Shaping a minibinder against UvrABC system protein A

A helical tyrosine, offering an aromatic ring for packing and a hydroxyl for hydrogen bonding, marks the binding site considered here on the bacterial DNA repair protein UvrABC system protein A. The binder is a helical miniprotein of 75 residues. All structures and outcomes below are model predictions, untested by experiment.

Target sequence: MIDIDQSPIGRTPRSNPATYTGIFTPVRELFAGVPESRTRGYTPGRFSFNVKGGRCEACQGDGVIKVEMHFLPDIYVPCDQCKGKRYNRETLEVKYKGKNIHEVLEMTIEEARDFFDAVPALARKLQTLMEVGLSYIRLGQSATTLSGGEAQRVKTGA

Starting binder: GPMTKQERKELALQIRSELEKLENHKDPDVRKYTKVMLALINMHLQGIDGGENFSDLDLSKEQLENQIARTKSLQ

In silico complex, binder last:
Amino acid sequence: MIDIDQSPIGRTPRSNPATYTGIFTPVRELFAGVPESRTRGYTPGRFSFNVKGGRCEACQGDGVIKVEMHFLPDIYVPCDQCKGKRYNRETLEVKYKGKNIHEVLEMTIEEARDFFDAVPALARKLQTLMEVGLSYIRLGQSATTLSGGEAQRVKTGA
Amino acid sequence: GPMTKQERKELALQIRSELEKLENHKDPDVRKYTKVMLALINMHLQGIDGGENFSDLDLSKEQLENQIARTKSLQ
């Protein structure tokens, strides 16, 4: 699967609803608190794609690799090591309520609202996003996929 | 170095100001993007004012500065 991003908005794989809204911090804290994380000594930093430790080293947590094109606009393709999951294998083995961190970032706001119903700090933020009409976007969705142009190809999951 | 809370707020306000210029943009894709980004940046600002401790693990200074430039490029 190739995600070709030539939008004038640019590629911002680490700028997403989770990072802007403050949802990402309590999510990482939940993952660091599960028994498996405590056994492994994982801290919340392990579950960030912005720092070394838990992120995929091949793409540095971006999930994509920039391919510089000669005489053509650059493109982004899924990282072949993590397959777009952003994290290394050891990090993805840790689960909270049956989901790893990648699967959480793939949830829509609406799915996450239901999933985190018993966590008031998260539920309030997710409810606010639903009330402004953003139930359909994903927690880890890149800002560039929010435009109508190239975003349609990304939305199909191709 | 680490971004201060005041620096984060100033950058976030700049992002919001530039986004507000795009609310009536001729391109419907830009208008849709703008509405989503305004919702996100307003929640970021509310979090700052509410005492949340955002860090570079969420959004770095460079990422916020890049967002200002990208938003300006859409005008």

The tyrosine is the target's Tyr20. The binder's second helix lays Met37, Leu40, Ile41 and His44 against it, a loop adds Leu59, and Gln67 in the third helix hydrogen bonds to it. The binder's loop also reaches the target's Arg28 and Asn50, while the third helix passes the target's Arg14. Each mutant is compared with the baseline, the best design so far, which at first is the starting binder.

The V36A/L57R mutant is predicted to bind far worse and is dropped. In the baseline, the binder's helical Val36 rests on the target's Leu134 and Leu146, and its loop residue Leu57 on the target's Arg28, Ser48 and Val51. The mutant has no reliable placement. Alanine may leave a hydrophobic gap, and the new arginine may be repelled by Arg28.

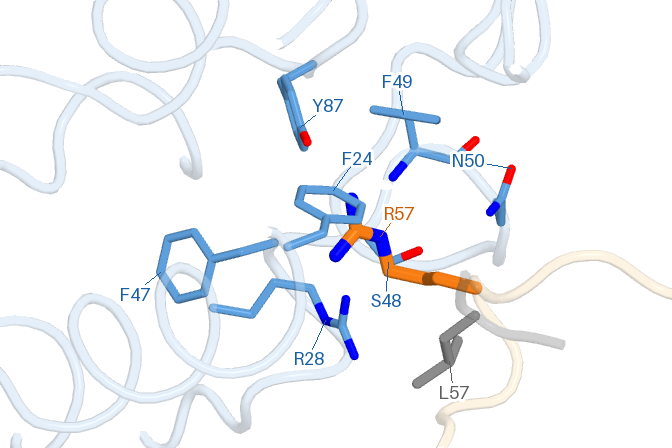
L57R overlaid on the baseline pose near target Arg28, Ser48 and Asn50, with the old side chain gray, the new one orange and target residues blue. In every panel, a dashed line is a polar contact in that particular model; only those that persist from model to model count as bonds in the text.

Y33K with V36I seems to diminish predicted affinity. The binder shifts: Lys33, in the second helix, meets the target's Ile4, whereas the tyrosine covered Ile9 and Ala143. Ile36 keeps the target's Leu134 but loses Leu146, and the binder's Leu74 leaves Ile9. Losing these nonpolar contacts plausibly explains the decline.

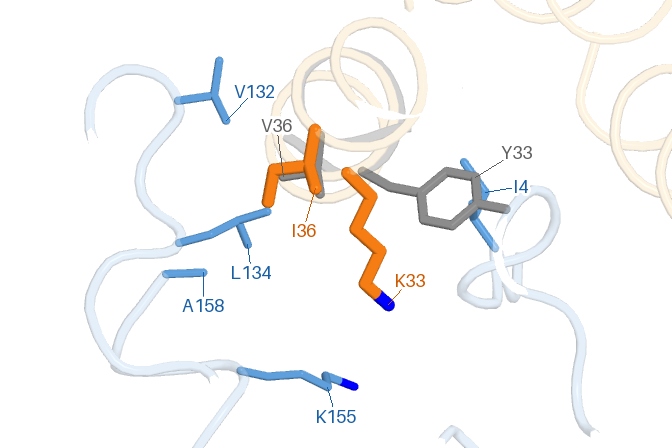
Y33K and V36I near target Ile4 and Leu134, with the old binder overlaid on the new pose.

For D29Y/M43Y, the prediction is a large loss of affinity. Both positions lie in the binder's second helix, where Asp29 only grazes the target's Ser147 and Gly148, but Met43 fits among its Thr21, Lys125, Thr128 and Leu129. No convincing complex emerges, perhaps because a rigid ring cannot occupy the space that a flexible methionine does.

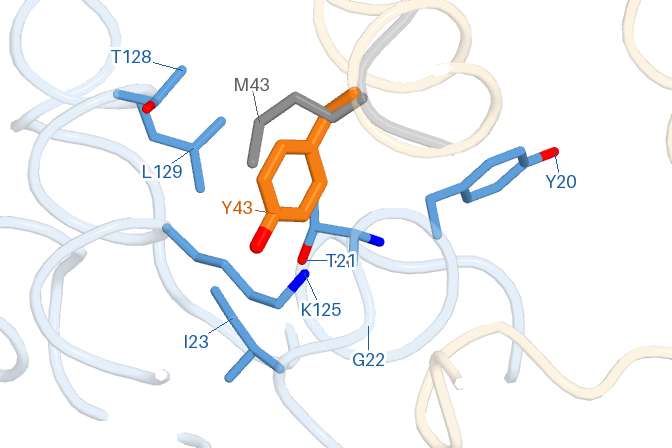
M43Y overlaid on the baseline pose among target Thr21, Lys125, Thr128 and Leu129.

The predicted effect of D29R and H44V on binding is strongly negative. Besides reversing the charge at the binder's peripheral position 29, this mutant removes helical His44, which lies against the target's Tyr20 and hydrogen bonds to its backbone. A valine side chain cannot make that bond, which may be why the binding mode becomes uncertain.

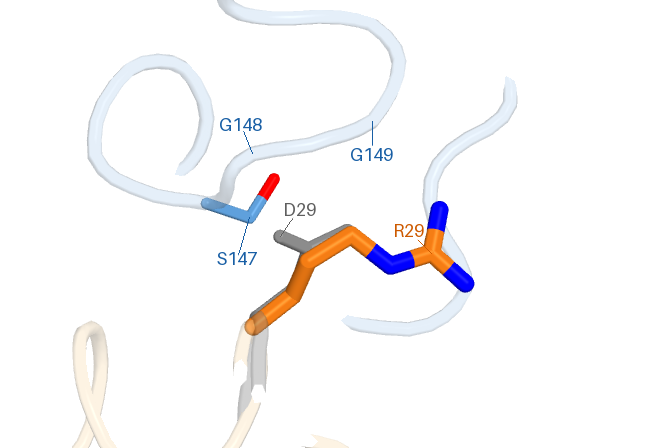
D29R overlaid on the baseline pose beside target Ser147, Gly148 and Gly149.

The K32Y/D58H mutant is expected to bind much more weakly. The binder's Lys32, in the second helix, merely brushes the target's Tyr136 and Leu146. Its loop residue Asp58 does more, forming a salt bridge with the target's Arg28 and a hydrogen bond with Thr25. Histidine lacks the negative charge, a possible reason the mutant cannot be placed with confidence.

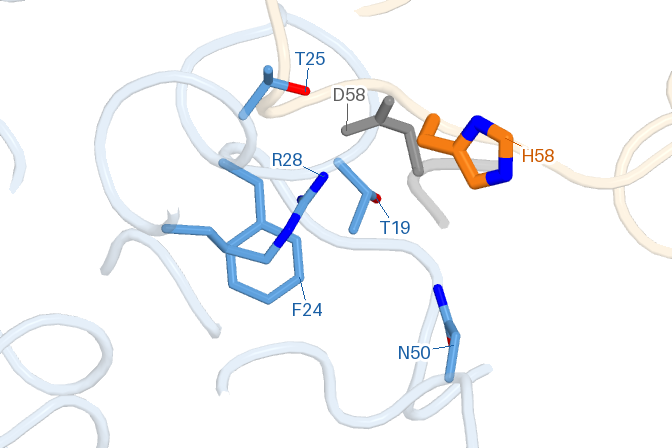
D58H overlaid on the baseline pose near target Thr25, Arg28 and Asn50.

D56S with L74N appears to cut predicted affinity sharply. Asp56, in the binder's loop, has only a glancing contact with the target's Asn50, while Leu74 in the third helix leans on the target's Ile9. Polar asparagine is a poor partner for isoleucine, but such modest contacts hardly explain why the whole pose falls into doubt.

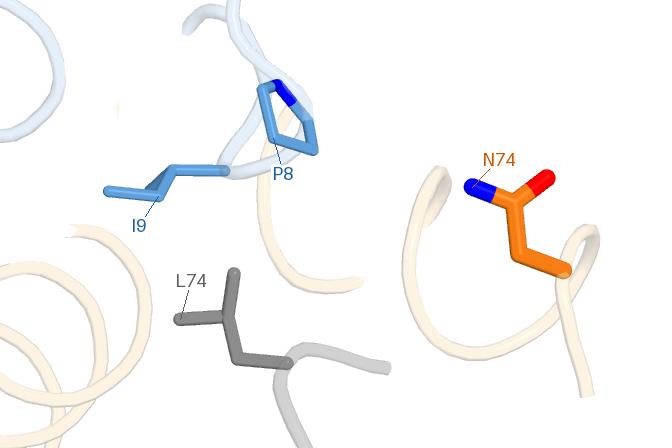
L74N overlaid on the baseline pose beside target Pro8 and Ile9.

Combining V36I with Q67Y gives a large predicted affinity loss. The binder's Val36 sits on the target's Leu134 and Leu146, and its Gln67 hydrogen bonds to the target's Tyr20. This mutant has no dependable pose, whereas the earlier one carrying V36I did. Suspicion therefore falls on the bulky ring replacing glutamine, although neither change is tested alone.

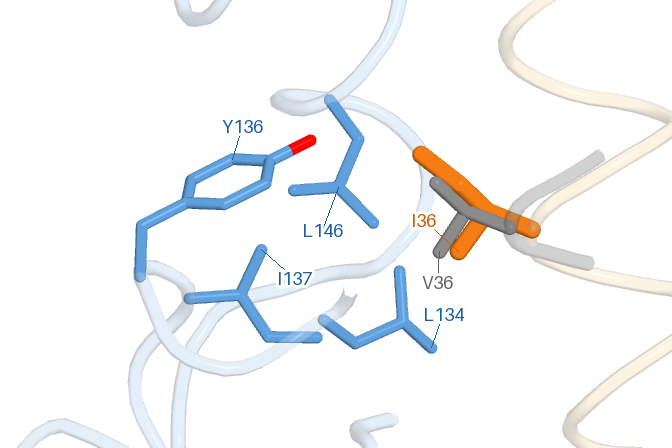
V36I near target Leu134, Tyr136, Ile137 and Leu146.

The computed effect of F54Y and D58H on binding is severely negative. Phe54, in the binder's loop, lies against the target's Thr21 and Gly22, where an added hydroxyl may not fit. Again the complex is poorly defined, and the shared D58H change points toward the loss of the charge pair with the target's Arg28.

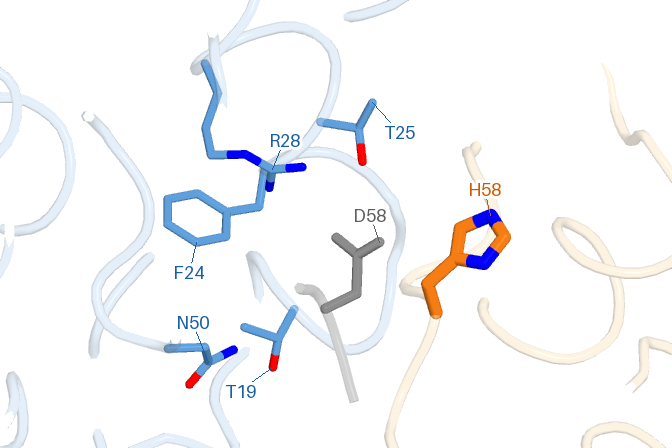
D58H overlaid on the baseline pose, with target Thr19, Phe24, Thr25 and Arg28.

The D58M/R70L mutant is also discarded, with far weaker predicted binding. Leucine replaces the binder's Arg70, which touches the target's Thr12 from the third helix, and no trustworthy pose results. Methionine, like histidine, cannot supply a carboxylate to the target's Thr25 and Arg28, strengthening the inference that the binder needs one at position 58.

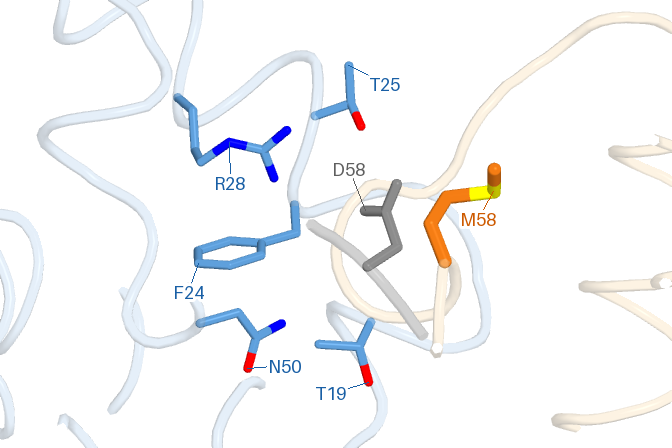
D58M overlaid on the baseline pose near target Thr25 and Arg28.

M37L with E52M seems to diminish modelled affinity greatly. The binder's Met37 contacts the target's Tyr20, and its loop residue Glu52 forms a salt bridge with the target's Lys125. The mutant's position is unresolved. Branched leucine may fit the ring less well, or removing the acid may cost an anchor.

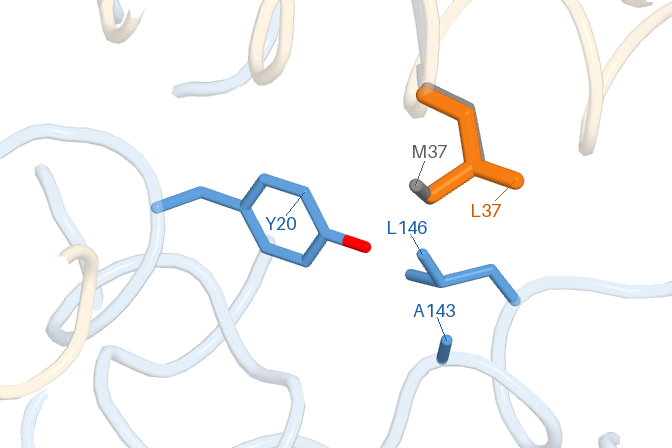
M37L overlaid on the baseline pose near target Tyr20, Ala143 and Leu146.

For L40T/H44Y, a steep fall in affinity is predicted. These binder positions are a helical turn apart: Leu40 covers the target's Pro17 and Tyr20, and His44 bonds to the Tyr20 backbone. No credible arrangement survives. Threonine offers less nonpolar surface, and tyrosine probably cannot reproduce the histidine's bonding geometry.

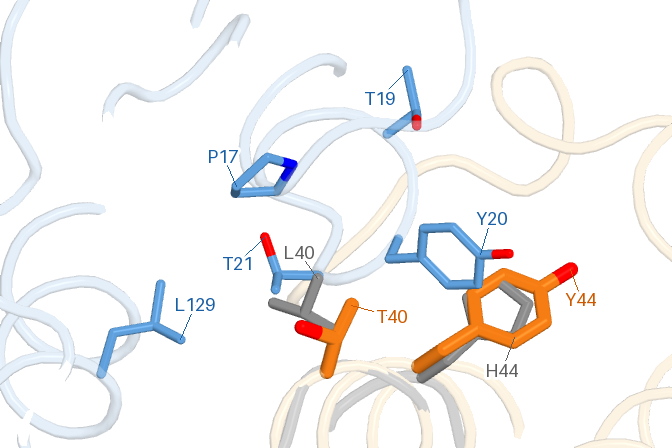
L40T and H44Y overlaid on the baseline pose around target Pro17, Tyr20 and Thr21.

The predicted effect of Q63D and N66D on binding is positive. In the binder's third helix, Gln63 simply rests against the target's Arg14, whereas Asp63 keeps that contact and adds a salt bridge. Position 66 makes no lasting contact before or after, and the binder's Tyr33 loses the target's Ile9. The new charge pair is the likeliest explanation, though it is not isolated. Both changes enter the baseline.

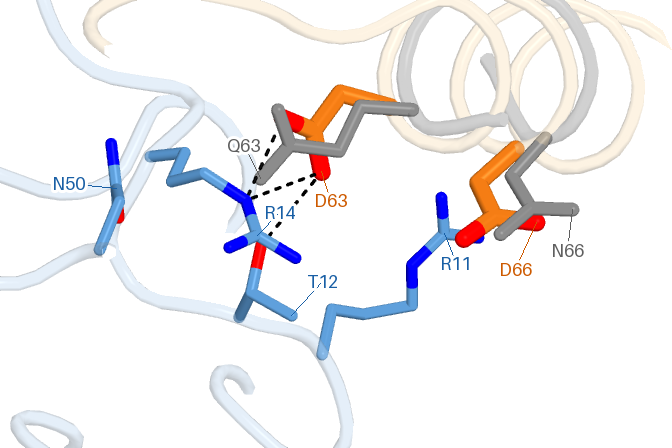
Q63D and N66D near target Arg11, Thr12, Arg14 and Asn50.

The A39W/H44I mutant is predicted to bind far worse than this new baseline. The binder's helical Ala39 lies just within reach of the target's Val132 and Leu134, perhaps leaving too little room for tryptophan. Isoleucine also removes the His44 hydrogen bond to the target's Tyr20. As with the other His44 replacements, the pose is unreliable.

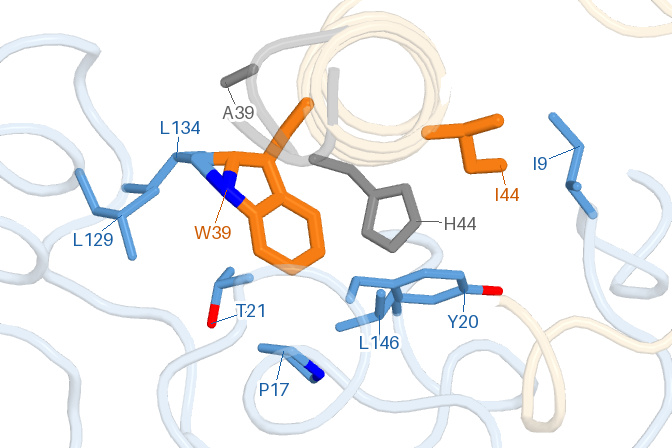
A39W and H44I near target Tyr20, Leu129 and Leu134.

V30A with M43V seems to leave predicted affinity about intact, and the baseline stands. The binder's position 30 has no consistent target contact. Val43 retains the target's Thr21 and Leu129 but gives up Lys125 and Thr128. The binder's Ala39 gains the target's Leu134, while its Phe54 loses Thr21. Position 43 apparently accepts a smaller aliphatic residue more readily than a ring.

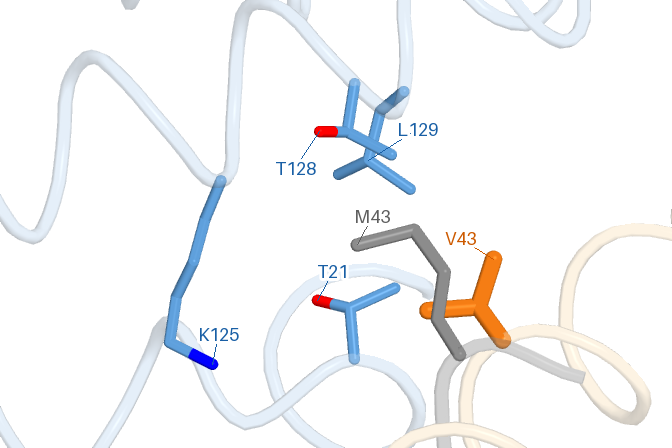
M43V among target Thr21, Lys125, Thr128 and Leu129.

L57T together with K61R brings a predicted affinity gain. In the binder's loop, Thr57 keeps the leucine's contact with the target's Val51 and its backbone hydrogen bond to Asn50, but loses Arg28 and a backbone bond to Ser48. The binder's Asp58 also loses its backbone bond to Asn50, and position 61, in the third helix, holds no steady contact as either residue. The contacts do not explain the gain. Both changes are carried forward.

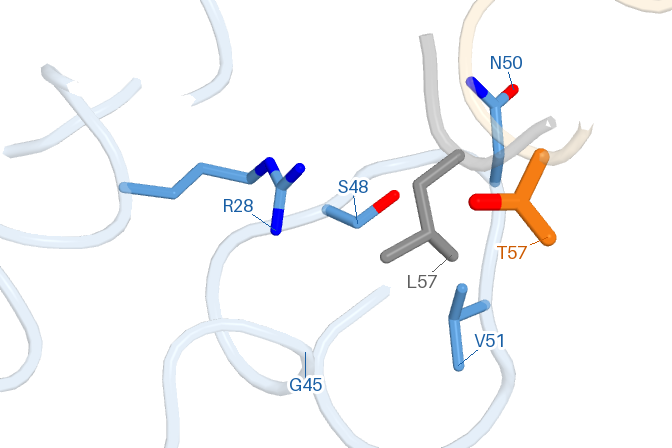
L57T near target Arg28, Ser48, Asn50 and Val51.

The expected effect of T57E and R70Y on binding is roughly neutral. The binder's Glu57 adds a salt bridge with the target's Arg28, and Tyr70 meets the target's Pro13 and Thr144 in place of Gly10, which the arginine touches in the current baseline. The binder's Asp58 regains its backbone bond to Asn50, while Asp63 loses packing against Arg14. Gains and losses may cancel, and neither change is kept.

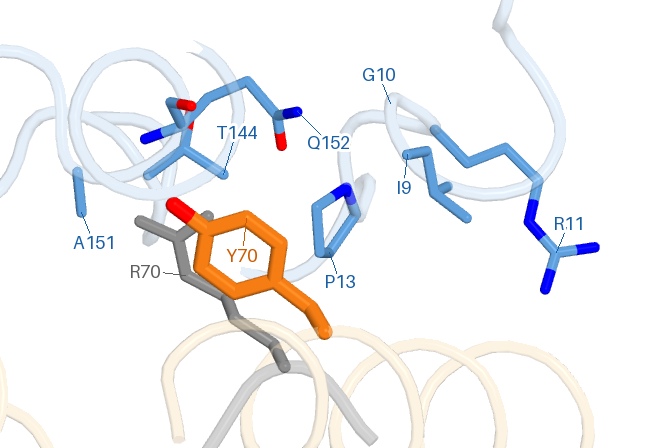
R70Y near target Gly10, Pro13 and Thr144.

The K35F/T57E mutant is predicted to bind about as well as the baseline, which is retained. Phe35, in the binder's second helix, reaches the target's Leu134 where lysine had no stable partner. Glu57 preserves the contacts with the target's Asn50 and Val51, this time without the salt bridge. The binder's Asp58, Ser60 and Arg70 gain contacts with the target's Asn50, Arg14 and Thr144, respectively. More contacts need not mean a better design.

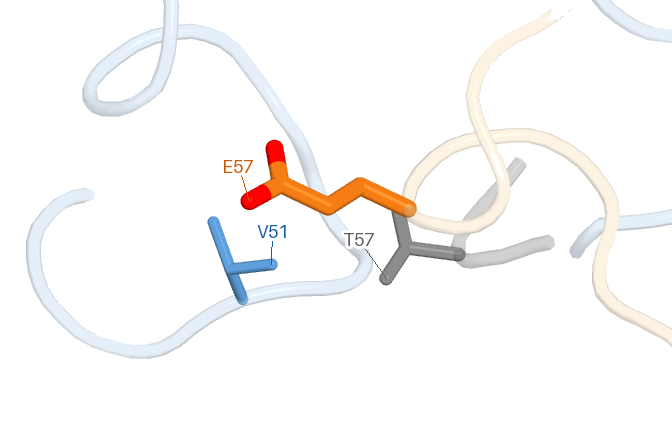
T57E beside target Val51.

L40Q with R70N appears to lower predicted affinity. The binder's Gln40 still lies on the target's Pro17 and Tyr20, but places a polar amide against nonpolar rings, probably at a cost. The short Asn70 leaves the target's Gly10 and scarcely reaches Ile9. New hydrogen bonds from the binder's Asp58 and Gln67 to the target's Asn50 and Ser15 do not compensate.

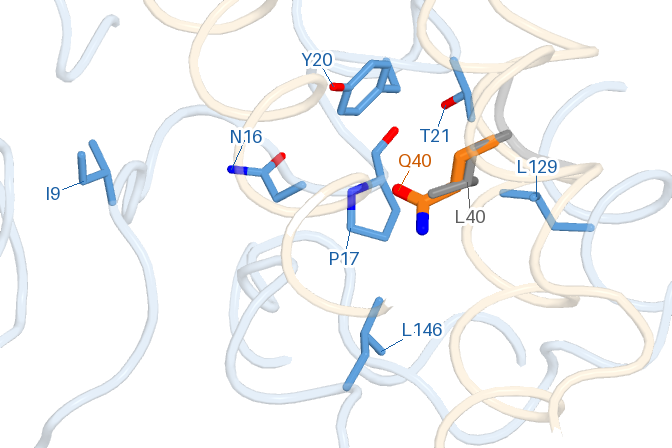
L40Q near target Pro17, Tyr20 and Leu129.

For I41L/D63E, the prediction is a large affinity loss. The binder's Leu41 contacts the target's Tyr20 as isoleucine does. Glu63 still touches the target's Arg14, but the salt bridge is gone. An extra methylene may misplace the carboxylate, although altered packing at position 41 could also contribute.

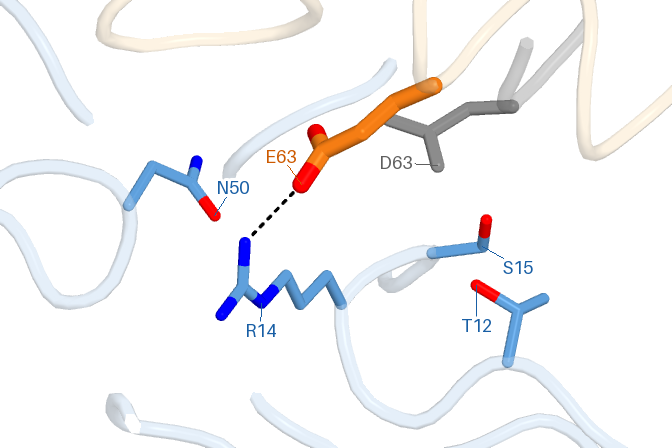
D63E near target Thr12, Arg14 and Ser15.

The best design overall carries L57T, K61R, Q63D and N66D. It has a confidently modelled interface and is predicted to bind far better than the starting binder.

Final binder: GPMTKQERKELALQIRSELEKLENHKDPDVRKYTKVMLALINMHLQGIDGGENFSDTDLSREDLEDQIARTKSLQ

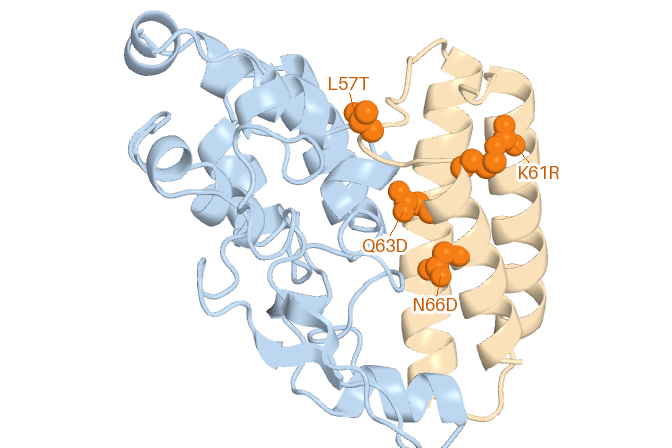
The final complex, with the target pale blue, the binder pale orange and side chains that differ from the start as orange spheres.

Because every mutant carries a pair of changes, the preferences at single positions are inferences. The predictions favor a hydrophobic surface around the target's Tyr20, supplied by the binder's Met37, Leu40, Ile41 and Leu59, with His44 and Gln67 providing hydrogen bonds. Beside it, they favor the binder's Val36 against the target's Leu134, Phe54 against Thr21 and Gly22, and methionine or valine at position 43.

Around this core, the predictions favor binder acids facing the target's basic residues: Glu52 for Lys125, Asp58 for Arg28, and Asp63 for Arg14, where aspartate appears preferable to glutamine or glutamate. Binder position 57 accommodates threonine or glutamate, both keeping the backbone bond to the target's Asn50. The changes to avoid, on these predictions, are replacing His44 or Asp58, removing the acid at 52, making position 40 polar, and introducing bulky aromatic rings at 39, 43 or 67.